# Reading a minibinder's interface with a type II secretion protein

The target is a type II secretion system (T2SS) G family protein from Burkholderiales: MALLLSISVPKYFHSLDYSKEVILKENLRVVRKTIDQYYSDAGHYPDDLDELVAKKYLRALPVDPITDSTATWILIAPEDIKSGKLFDLHSGAQGATRDGIAFSQL

The starting binder is an 88-residue minibinder: SEEEIERLIEAFIRILREEYGDDPNPYDSYDELSDEERAEYFEEFEAAMESGDEADYRKEVRAARRAGIDYFFLLGLFLRYLEALEAA

Modelled complex:
Amino acid sequence: MALLLSISVPKYFHSLDYSKEVILKENLRVVRKTIDQYYSDAGHYPDDLDELVAKKYLRALPVDPITDSTATWILIAPEDIKSGKLFDLHSGAQGATRDGIAFSQL
Amino acid sequence: SEEEIERLIEAFIRILREEYGDDPNPYDSYDELSDEERAEYFEEFEAAMESGDEADYRKEVRAARRAGIDYFFLLGLFLRYLEALEAA
């Protein structure tokens, strides 16, 4: 019987992917909390992520660690479009976590 | 090992949440860091992470919080540290 040759799996490539997943989740949590704080203060939702930075709710735009970009976030509007434009967000990245959850559904 | 790295990731995130609390953007008139200051923080951050001691992680995160360094910047430093480990 011939066993398949052992394929070297780099020790850190799964851990780096995991760190990006964790950082993505943390970015989403912080931005969502910031949107809630903005709404609590202003009585309406912000128009975009740039408004959160301009009004000093965030010091900088988050970088999506999967896409390595600040421009690939998908912004979700509230049902009542008169109340603002940024209610929620998702990663615009393709793919899924190691547990099989799409990045866009985090 | 992979398990050790995952525990480091989880410990770092837990400590980050504990130290920053509900204010991920401590905008206390702190000016943006210069390139030299960023390099200095990365070296200090690296040393703390290499210690393997959560007390050192917490000390570094607390120092960053006091310096007005925002949450996203620290997450970026952490990712940069992990990328450097992979490259080594």

The site follows a helical stretch of the target, where nonpolar Leu16, Val22, Ile23 and Val30 lie among polar residues such as Ser19, Glu26 and Asn27. A target loop containing Tyr12 flanks one end, and another carrying Leu58, Arg59 and Pro62 flanks the other. The binder covers this surface with helix 1, helix 4 and several loop residues.

All structures and outcomes here are computed by a structural model, so they are plausible predictions that no measurement has verified. Every edit is in the binder, and each mutant is built on and compared with the template, the best design so far.

## The loop rim and the central helices

The first mutant carries p.Tyr27Phe, in a binder loop where the tyrosine rests against target Lys56 and Arg59. It ranks about level with the template, which stays as it is. Phenylalanine keeps both contacts, suggesting that the ring does the work and the hydroxyl adds little.

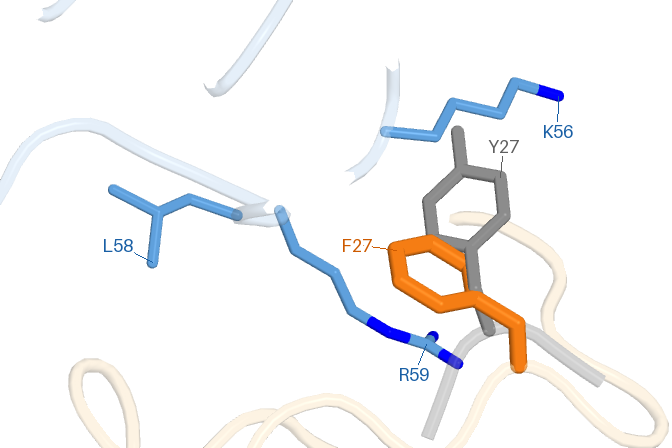
The p.Tyr27Phe site, with the old side chain in gray, the new one in orange, and target Lys56, Leu58 and Arg59 in blue. Here and below, any dashes link polar atoms that lie close in one sampled model; some don't hold up in repeat predictions, and the text doesn't count them.

Next, p.Tyr30Asp accompanies p.Leu75Arg. Binder Tyr30 reaches target Arg59 from a loop, while Leu75 on helix 4 lies against target Ile23 and Glu26. The mutant ranks far lower, and the model cannot place it reliably on the target. A charge beside nonpolar Ile23 is a plausible cause, though losing the tyrosine ring may also matter.

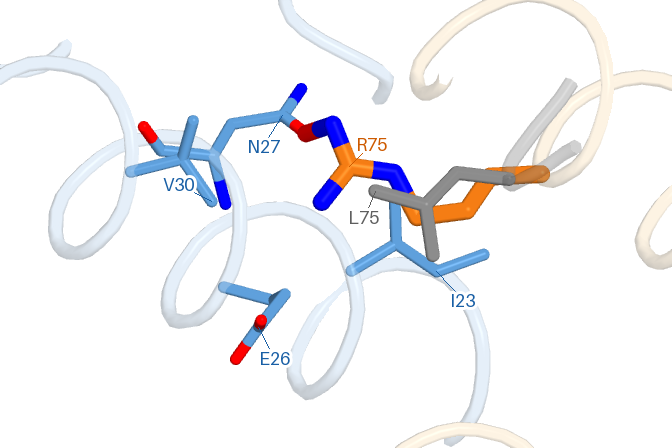
The p.Leu75Arg edit near target Ile23, Glu26, Asn27 and Val30.

The edits p.Ile5Leu and p.Phe72Tyr involve both contact helices. Ile5 on binder helix 1 touches target Tyr12 and Ser15, and Phe72 on helix 4 nestles among target Asn27, Val30, Leu58 and Pro62. Together they rank far lower, with no dependable binding pose. That largely nonpolar pocket may not accommodate an added hydroxyl, but the altered branching at position 5 cannot be excluded.

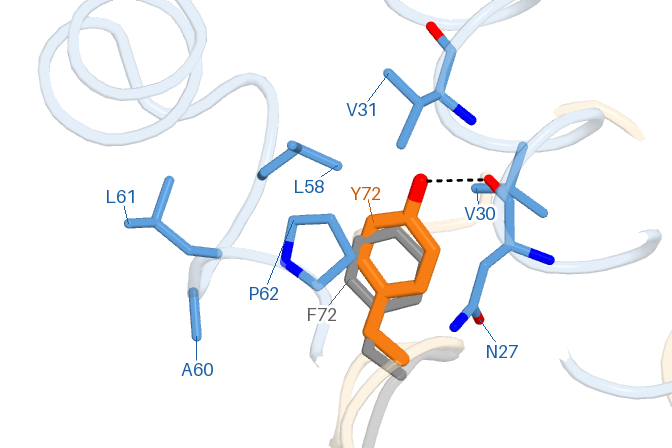
The p.Phe72Tyr edit among target Asn27, Val30, Leu58 and Pro62.

In p.Ile9Gln with p.Asp70Ala, the helix 1 isoleucine being replaced meets target Tyr18, Ser19 and Val22, and the loop aspartate lies against target Arg59. This pair ranks far lower, and its placement is uncertain. Glutamine may be too long and polar for the space, while alanine removes a negative charge near the arginine.

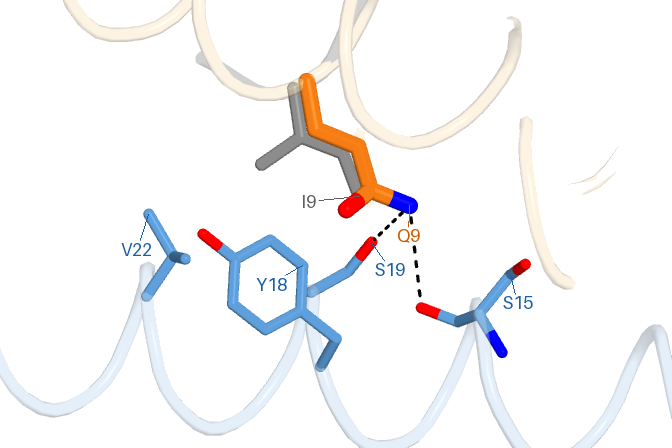
The p.Ile9Gln edit beside target Ser15, Tyr18, Ser19 and Val22.

Another mutant combines p.Ile13Gln and p.Asp22Glu. Ile13 on binder helix 1 contacts target Val22, and the binder's loop residue Asp22 forms a salt bridge with target Lys33. The result ranks much lower, without a trustworthy pose. Since glutamate preserves the charge, lost nonpolar packing at position 13 is the likelier explanation, although the edits are not separated.

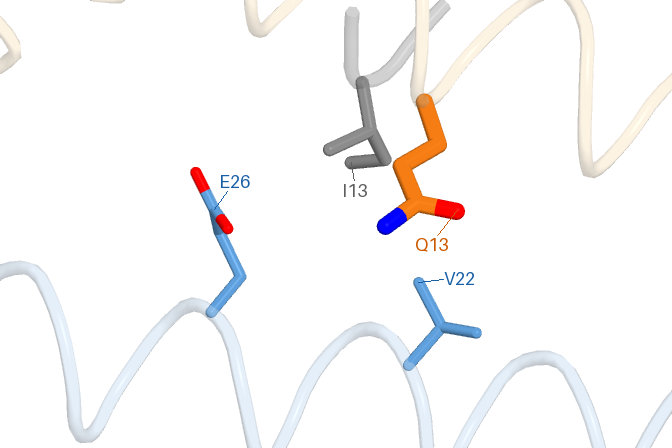
The p.Ile13Gln edit with target Val22 and Glu26.

With p.Ile13His and p.Glu32Gln, the same partner of target Val22 changes alongside a loop glutamate that only grazes target Arg59. Again the mutant ranks far lower and has no clear place on the target. Histidine's polar ring is probably a poor substitute for isoleucine against a valine, though the loop edit could contribute.

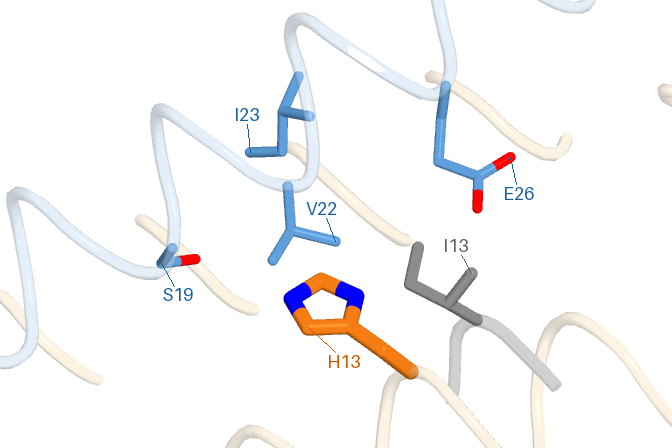
The p.Ile13His edit facing target Ser19, Val22, Ile23 and Glu26.

## Along helix 4 and across to helix 1

Near the end of helix 4 come p.Glu83Phe and p.Leu85Met. Binder Glu83 leans on target Leu16, while binder Leu85 just brushes target Tyr12. The mutant ranks lower. Its pose shifts, with Phe83 meeting target Phe13 and Tyr18 and Met85 finding no lasting partner. Binder Leu79 gains target Ser19 and Val22, but helix 1 loses contacts with target Ser15 and Ser19 and its salt bridge to target Arg98. The new ring may draw the binder into a less favorable position.

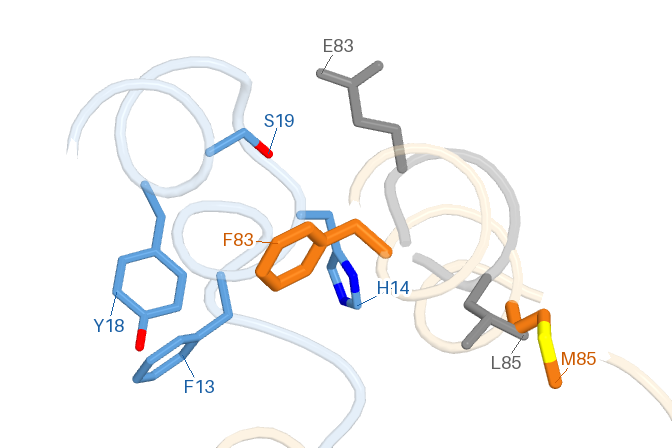
The p.Glu83Phe and p.Leu85Met edits near target Phe13 and Tyr18, with the old binder laid onto the new pose.

The next pair is p.Asn25Ser and p.Phe72Asp. From a binder loop, Asn25 hydrogen-bonds to the backbone of target Tyr57 and touches target Leu58 and Arg59; binder Phe72 occupies the neighboring pocket. This combination ranks far lower, and no reliable complex emerges. Burying a carboxylate in place of a ring is probably costly, and serine may be too short to keep the hydrogen bond.

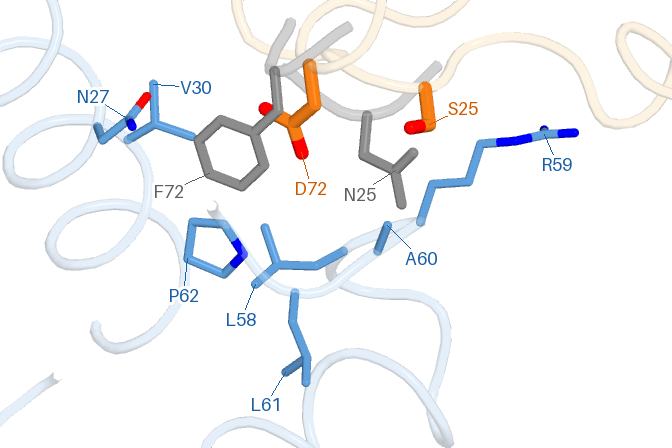
The p.Phe72Asp and p.Asn25Ser edits around target Val30, Leu58, Arg59 and Pro62.

The single edit p.Arg17Asp reverses a charge on helix 1, where the arginine forms a salt bridge with target Glu26 but also sits close to the like-charged target Arg29. It ranks far lower, leaving the pose unresolved. Aspartate probably trades attraction to Glu26 for repulsion and lacks arginine's reach, outweighing any relief near Arg29.

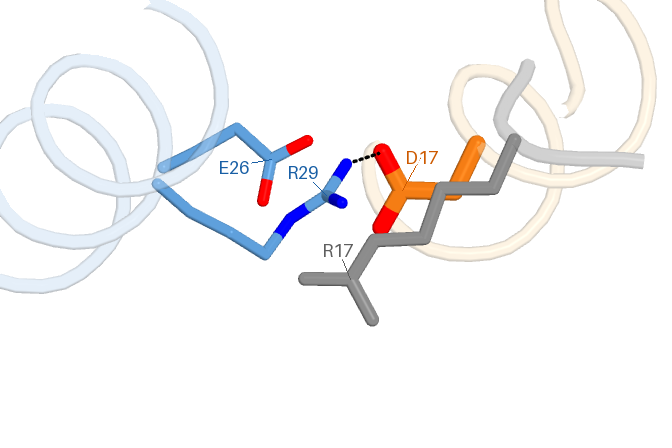
The p.Arg17Asp edit opposite target Glu26 and Arg29.

In p.Ile13Glu with p.Phe72Ile, one edit replaces the contact with target Val22 and the other replaces the ring between target Val30, Leu58 and Pro62. The ranking is far lower, with no credible pose. Glutamate would put a charge beside a valine, and isoleucine, although nonpolar, may underfill the pocket. Either could be responsible.

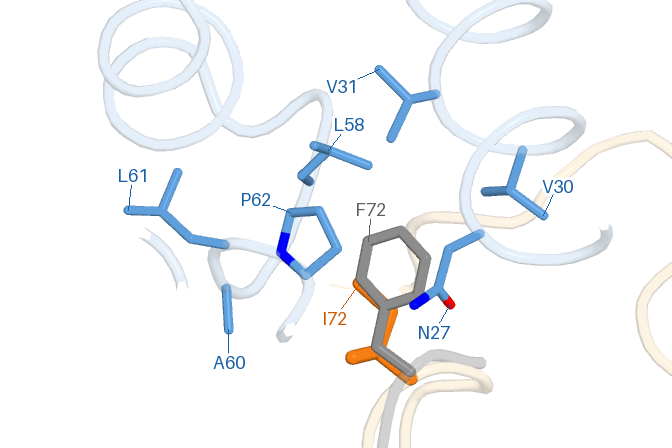
The p.Phe72Ile edit near target Val30, Leu58 and Pro62, with the mutant laid onto the earlier design's pose.

On helix 4, p.Leu82Val shortens a side chain that only skims target Leu16 and Ser19. This mutant ranks higher and becomes the template. Val82 settles against target Leu16, and binder Glu2 gains contact with target Ser15. Meanwhile, binder Ile9 loses target Ser19, and binder Tyr71 loses its hydrogen bond to target Arg29. The compact valine may let this end of the helix seat more snugly.

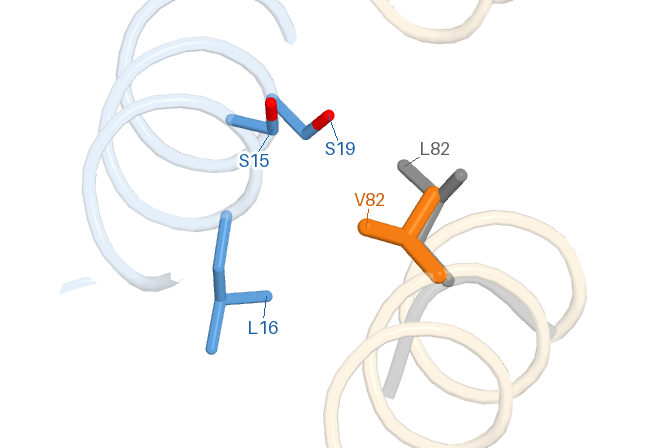
The p.Leu82Val edit beside target Ser15, Leu16 and Ser19.

On the Val82 template, p.Leu75Arg appears alone, replacing the leucine against target Ile23 and Glu26. It ranks far lower, and the model finds no convincing placement. This edit is therefore damaging by itself. Even with target Glu26 nearby as a possible partner, a long, charged side chain seems unsuited to covering Ile23.

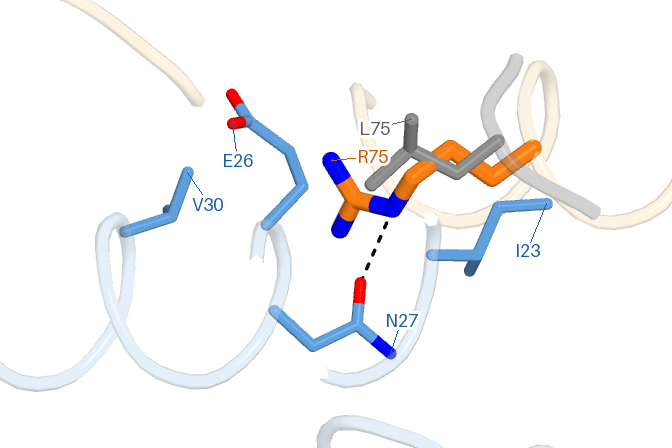
The p.Leu75Arg edit among target Ile23, Glu26, Asn27 and Val30.

## Around the target's Tyr12 loop and Leu16

The edit p.Ala64Leu, at a helix 3 position with no persistent target contact, comes with p.Glu86Asp near the tip of helix 4. In this template, Glu86 touches target Leu16 and hydrogen-bonds to its backbone. The mutant ranks higher, and both edits carry forward. Asp86 meets target Pro10 and bonds to the backbone of target Lys11 and Tyr12, while binder Tyr71 regains its bond to target Arg29. The shorter side chain may suit the target loop. Leu64 still has no stable contact, but an indirect contribution is possible.

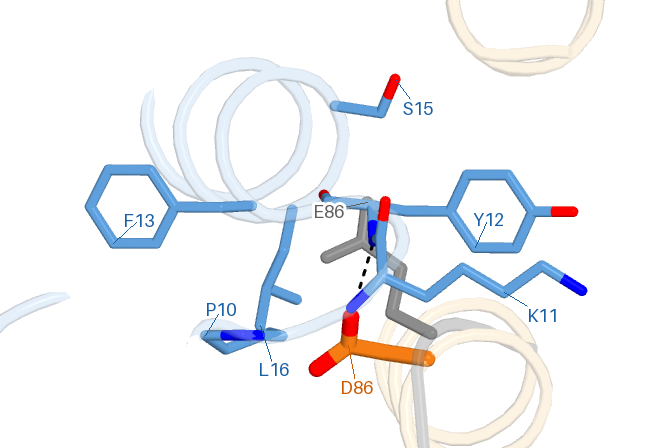
The p.Glu86Asp edit near target Pro10, Lys11, Tyr12 and Leu16.

Next are p.Gly68Gln, at a loop glycine in marginal contact with target Arg59, and p.Glu83Leu, at the glutamate against target Leu16. The pair ranks lower. Gln68 makes a backbone hydrogen bond to target Arg59 and Leu83 keeps the Leu16 contact, but binder Tyr71 loses its bond to target Arg29. These contacts do not clearly explain the result, since the same bond also disappears with the favorable p.Leu82Val.

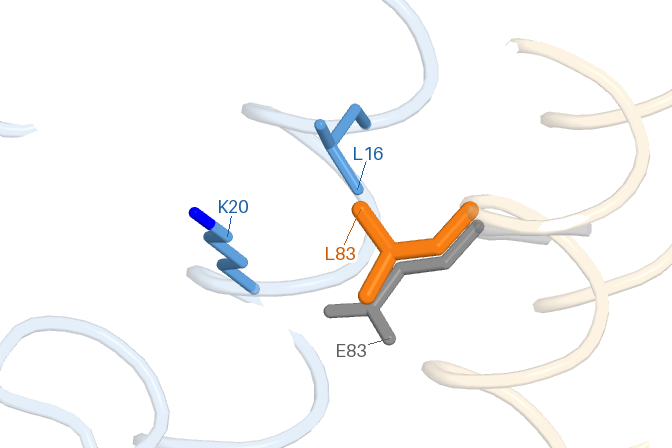
The p.Glu83Leu edit with target Leu16 and Lys20.

A further mutant joins p.Ile9Thr to p.Asp86Ala. Binder Ile9 lies against target Tyr18, Ser19 and Val22, while binder Asp86 engages the target loop from Pro10 to Tyr12. It ranks higher, so both edits enter the template. Thr9 keeps those neighbors and adds a hydrogen bond to target Ser19. Ala86 touches target Tyr12 and Leu16 and bonds backbone to backbone with target Lys11. Binder Glu6 also gains target Ser15, and binder Tyr27 meets target Leu58 and bonds to its backbone. Threonine plausibly preserves isoleucine's branched fit while adding a useful hydroxyl, but neither edit can take sole credit.

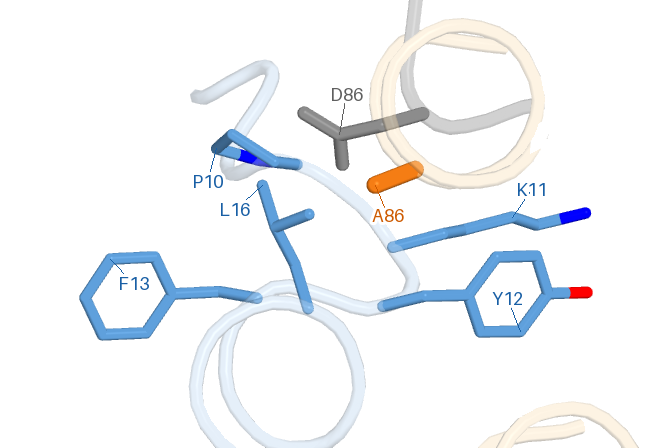
The p.Asp86Ala edit beside target Pro10, Lys11, Tyr12 and Leu16.

Two serines change in p.Ser1Ala with p.Ser29Lys. Binder Ser1 scarcely reaches target Tyr12, and Ser29, in a binder loop, has no regular target partner. This mutant ranks lower. Ala1 now rests on target Tyr12 and Lys29 makes a backbone hydrogen bond to target Arg59. However, binder Glu2 loses target His14 and exchanges its side-chain hydrogen bonds with target Ser15 for a backbone one. That disturbance, or the positive charge added near Arg59, may outweigh the gains.

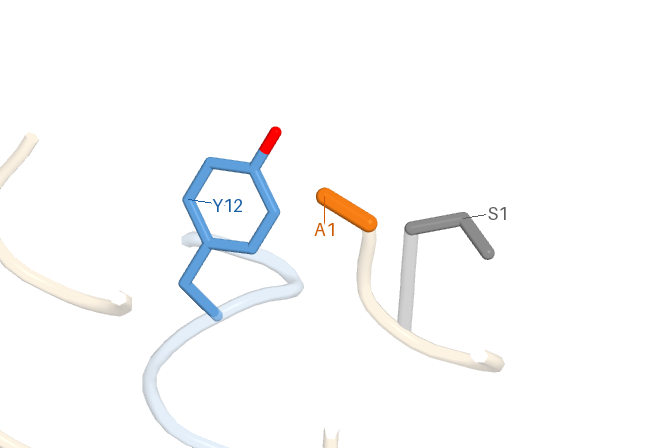
The p.Ser1Ala edit next to target Tyr12.

## The target helix from Tyr18 to Val30

On helix 1, p.Glu6Tyr replaces a glutamate that touches target Ser15 and Tyr18 and forms a salt bridge with target Arg98. The ranking is essentially unchanged, and the template keeps Glu6. Tyrosine retains the Ser15 and Tyr18 contacts without the bridge, while binder Tyr27 loses its hold on target Leu58 and Arg59. The bridge appears dispensable, or the ring's packing may compensate.

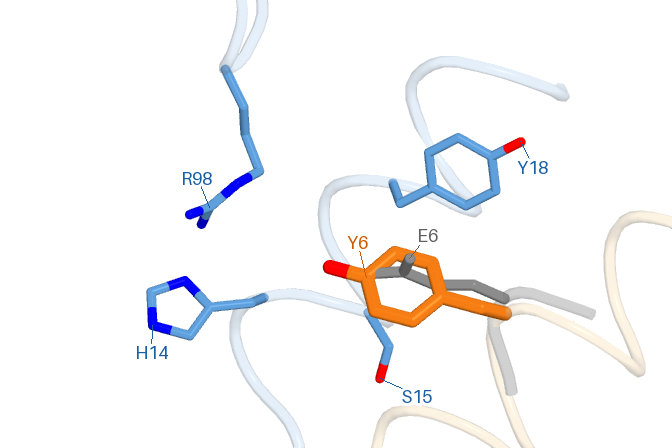
The p.Glu6Tyr edit among target His14, Ser15, Tyr18 and Arg98.

The edits p.Thr9Gln and p.Glu83Tyr replace the threonine that meets target Tyr18, Ser19 and Val22 and the glutamate on target Leu16. Their mutant ranks lower. Gln9 still bonds to target Ser19 but loses target Tyr18, as does binder Glu10, and binder Glu6 leaves target Ser15. Tyr83 keeps Leu16 and adds a hydrogen bond to target Lys20. Glutamine's length may unsettle helix 1, although every mutant so far that replaces Glu83 also ranks lower.

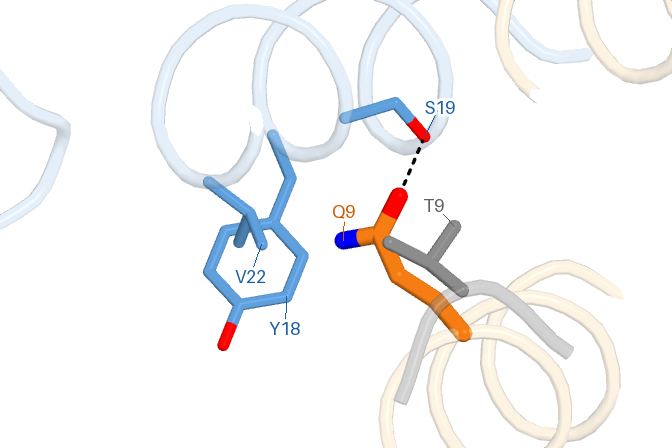
The p.Thr9Gln edit facing target Tyr18, Ser19 and Val22.

On helix 4, p.Tyr71His pairs with p.Leu75Thr. Binder Tyr71 hydrogen-bonds to target Glu26 and Arg29 and lies against target Val30, while binder Leu75 covers target Ile23 and Glu26. The pair ranks lower. His71 keeps Glu26 and Val30 but loses Arg29, and Thr75 keeps Ile23, loses Glu26 and bonds to target Asn27. Binder Phe12 and Leu16 gain contacts, whereas binder Glu2 and Tyr27 lose hydrogen bonds. The smaller side chains may fill the center less well and disturb the edges.

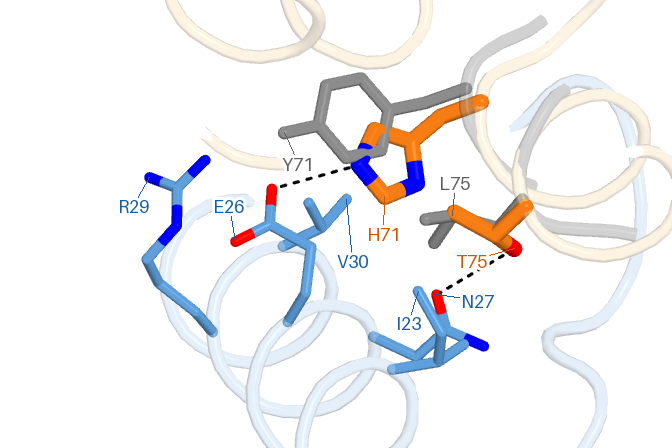
The p.Tyr71His and p.Leu75Thr edits against target Ile23, Glu26, Asn27, Arg29 and Val30.

## The whole interface

The best design carries p.Ile9Thr, p.Ala64Leu, p.Leu82Val and p.Glu86Ala relative to the start. It ranks far higher than the starting binder, and its interface is predicted with confidence.

Its sequence is: SEEEIERLTEAFIRILREEYGDDPNPYDSYDELSDEERAEYFEEFEAAMESGDEADYRKEVRALRRAGIDYFFLLGLFLRYVEALAAA

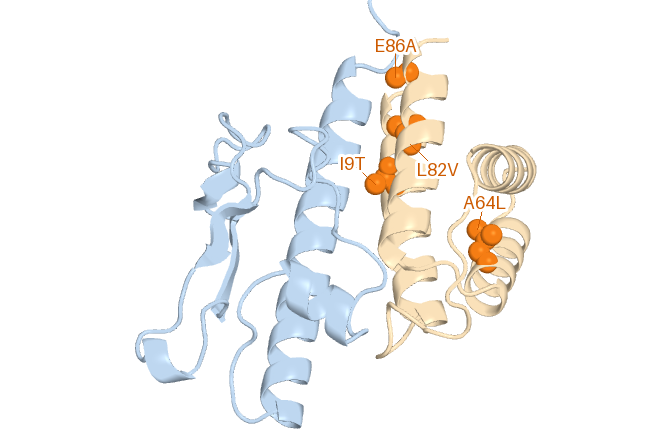
The final complex, with the target in pale blue, the binder in pale orange, and side chains that differ from the start as orange spheres.

The predictions favor a nonpolar center, with binder Ile13 against target Val22, binder Leu75 against target Ile23, and binder Phe72 in the pocket lined by target Val30, Val31, Leu58 and Pro62. Beside it, target Glu26 is best served by a long, positive side chain at binder position 17 and a hydrogen-bonding ring such as Tyr71.

Toward the target's Tyr12 loop, they favor compact side chains: binder Val82 against target Leu16, binder Thr9 bonding to target Ser19, and binder Ala86 against the loop itself. Of these, only valine's benefit is shown in isolation. The rim is more tolerant, accepting phenylalanine at binder position 27 and tyrosine at 6.

The clearest things to avoid in the binder are arginine at 75 and aspartate at 17. Paired edits also argue, less directly, against polar or charged residues at 13, glutamine at 9, departures from phenylalanine at 72, and bulky nonpolar or aromatic replacements for Glu83.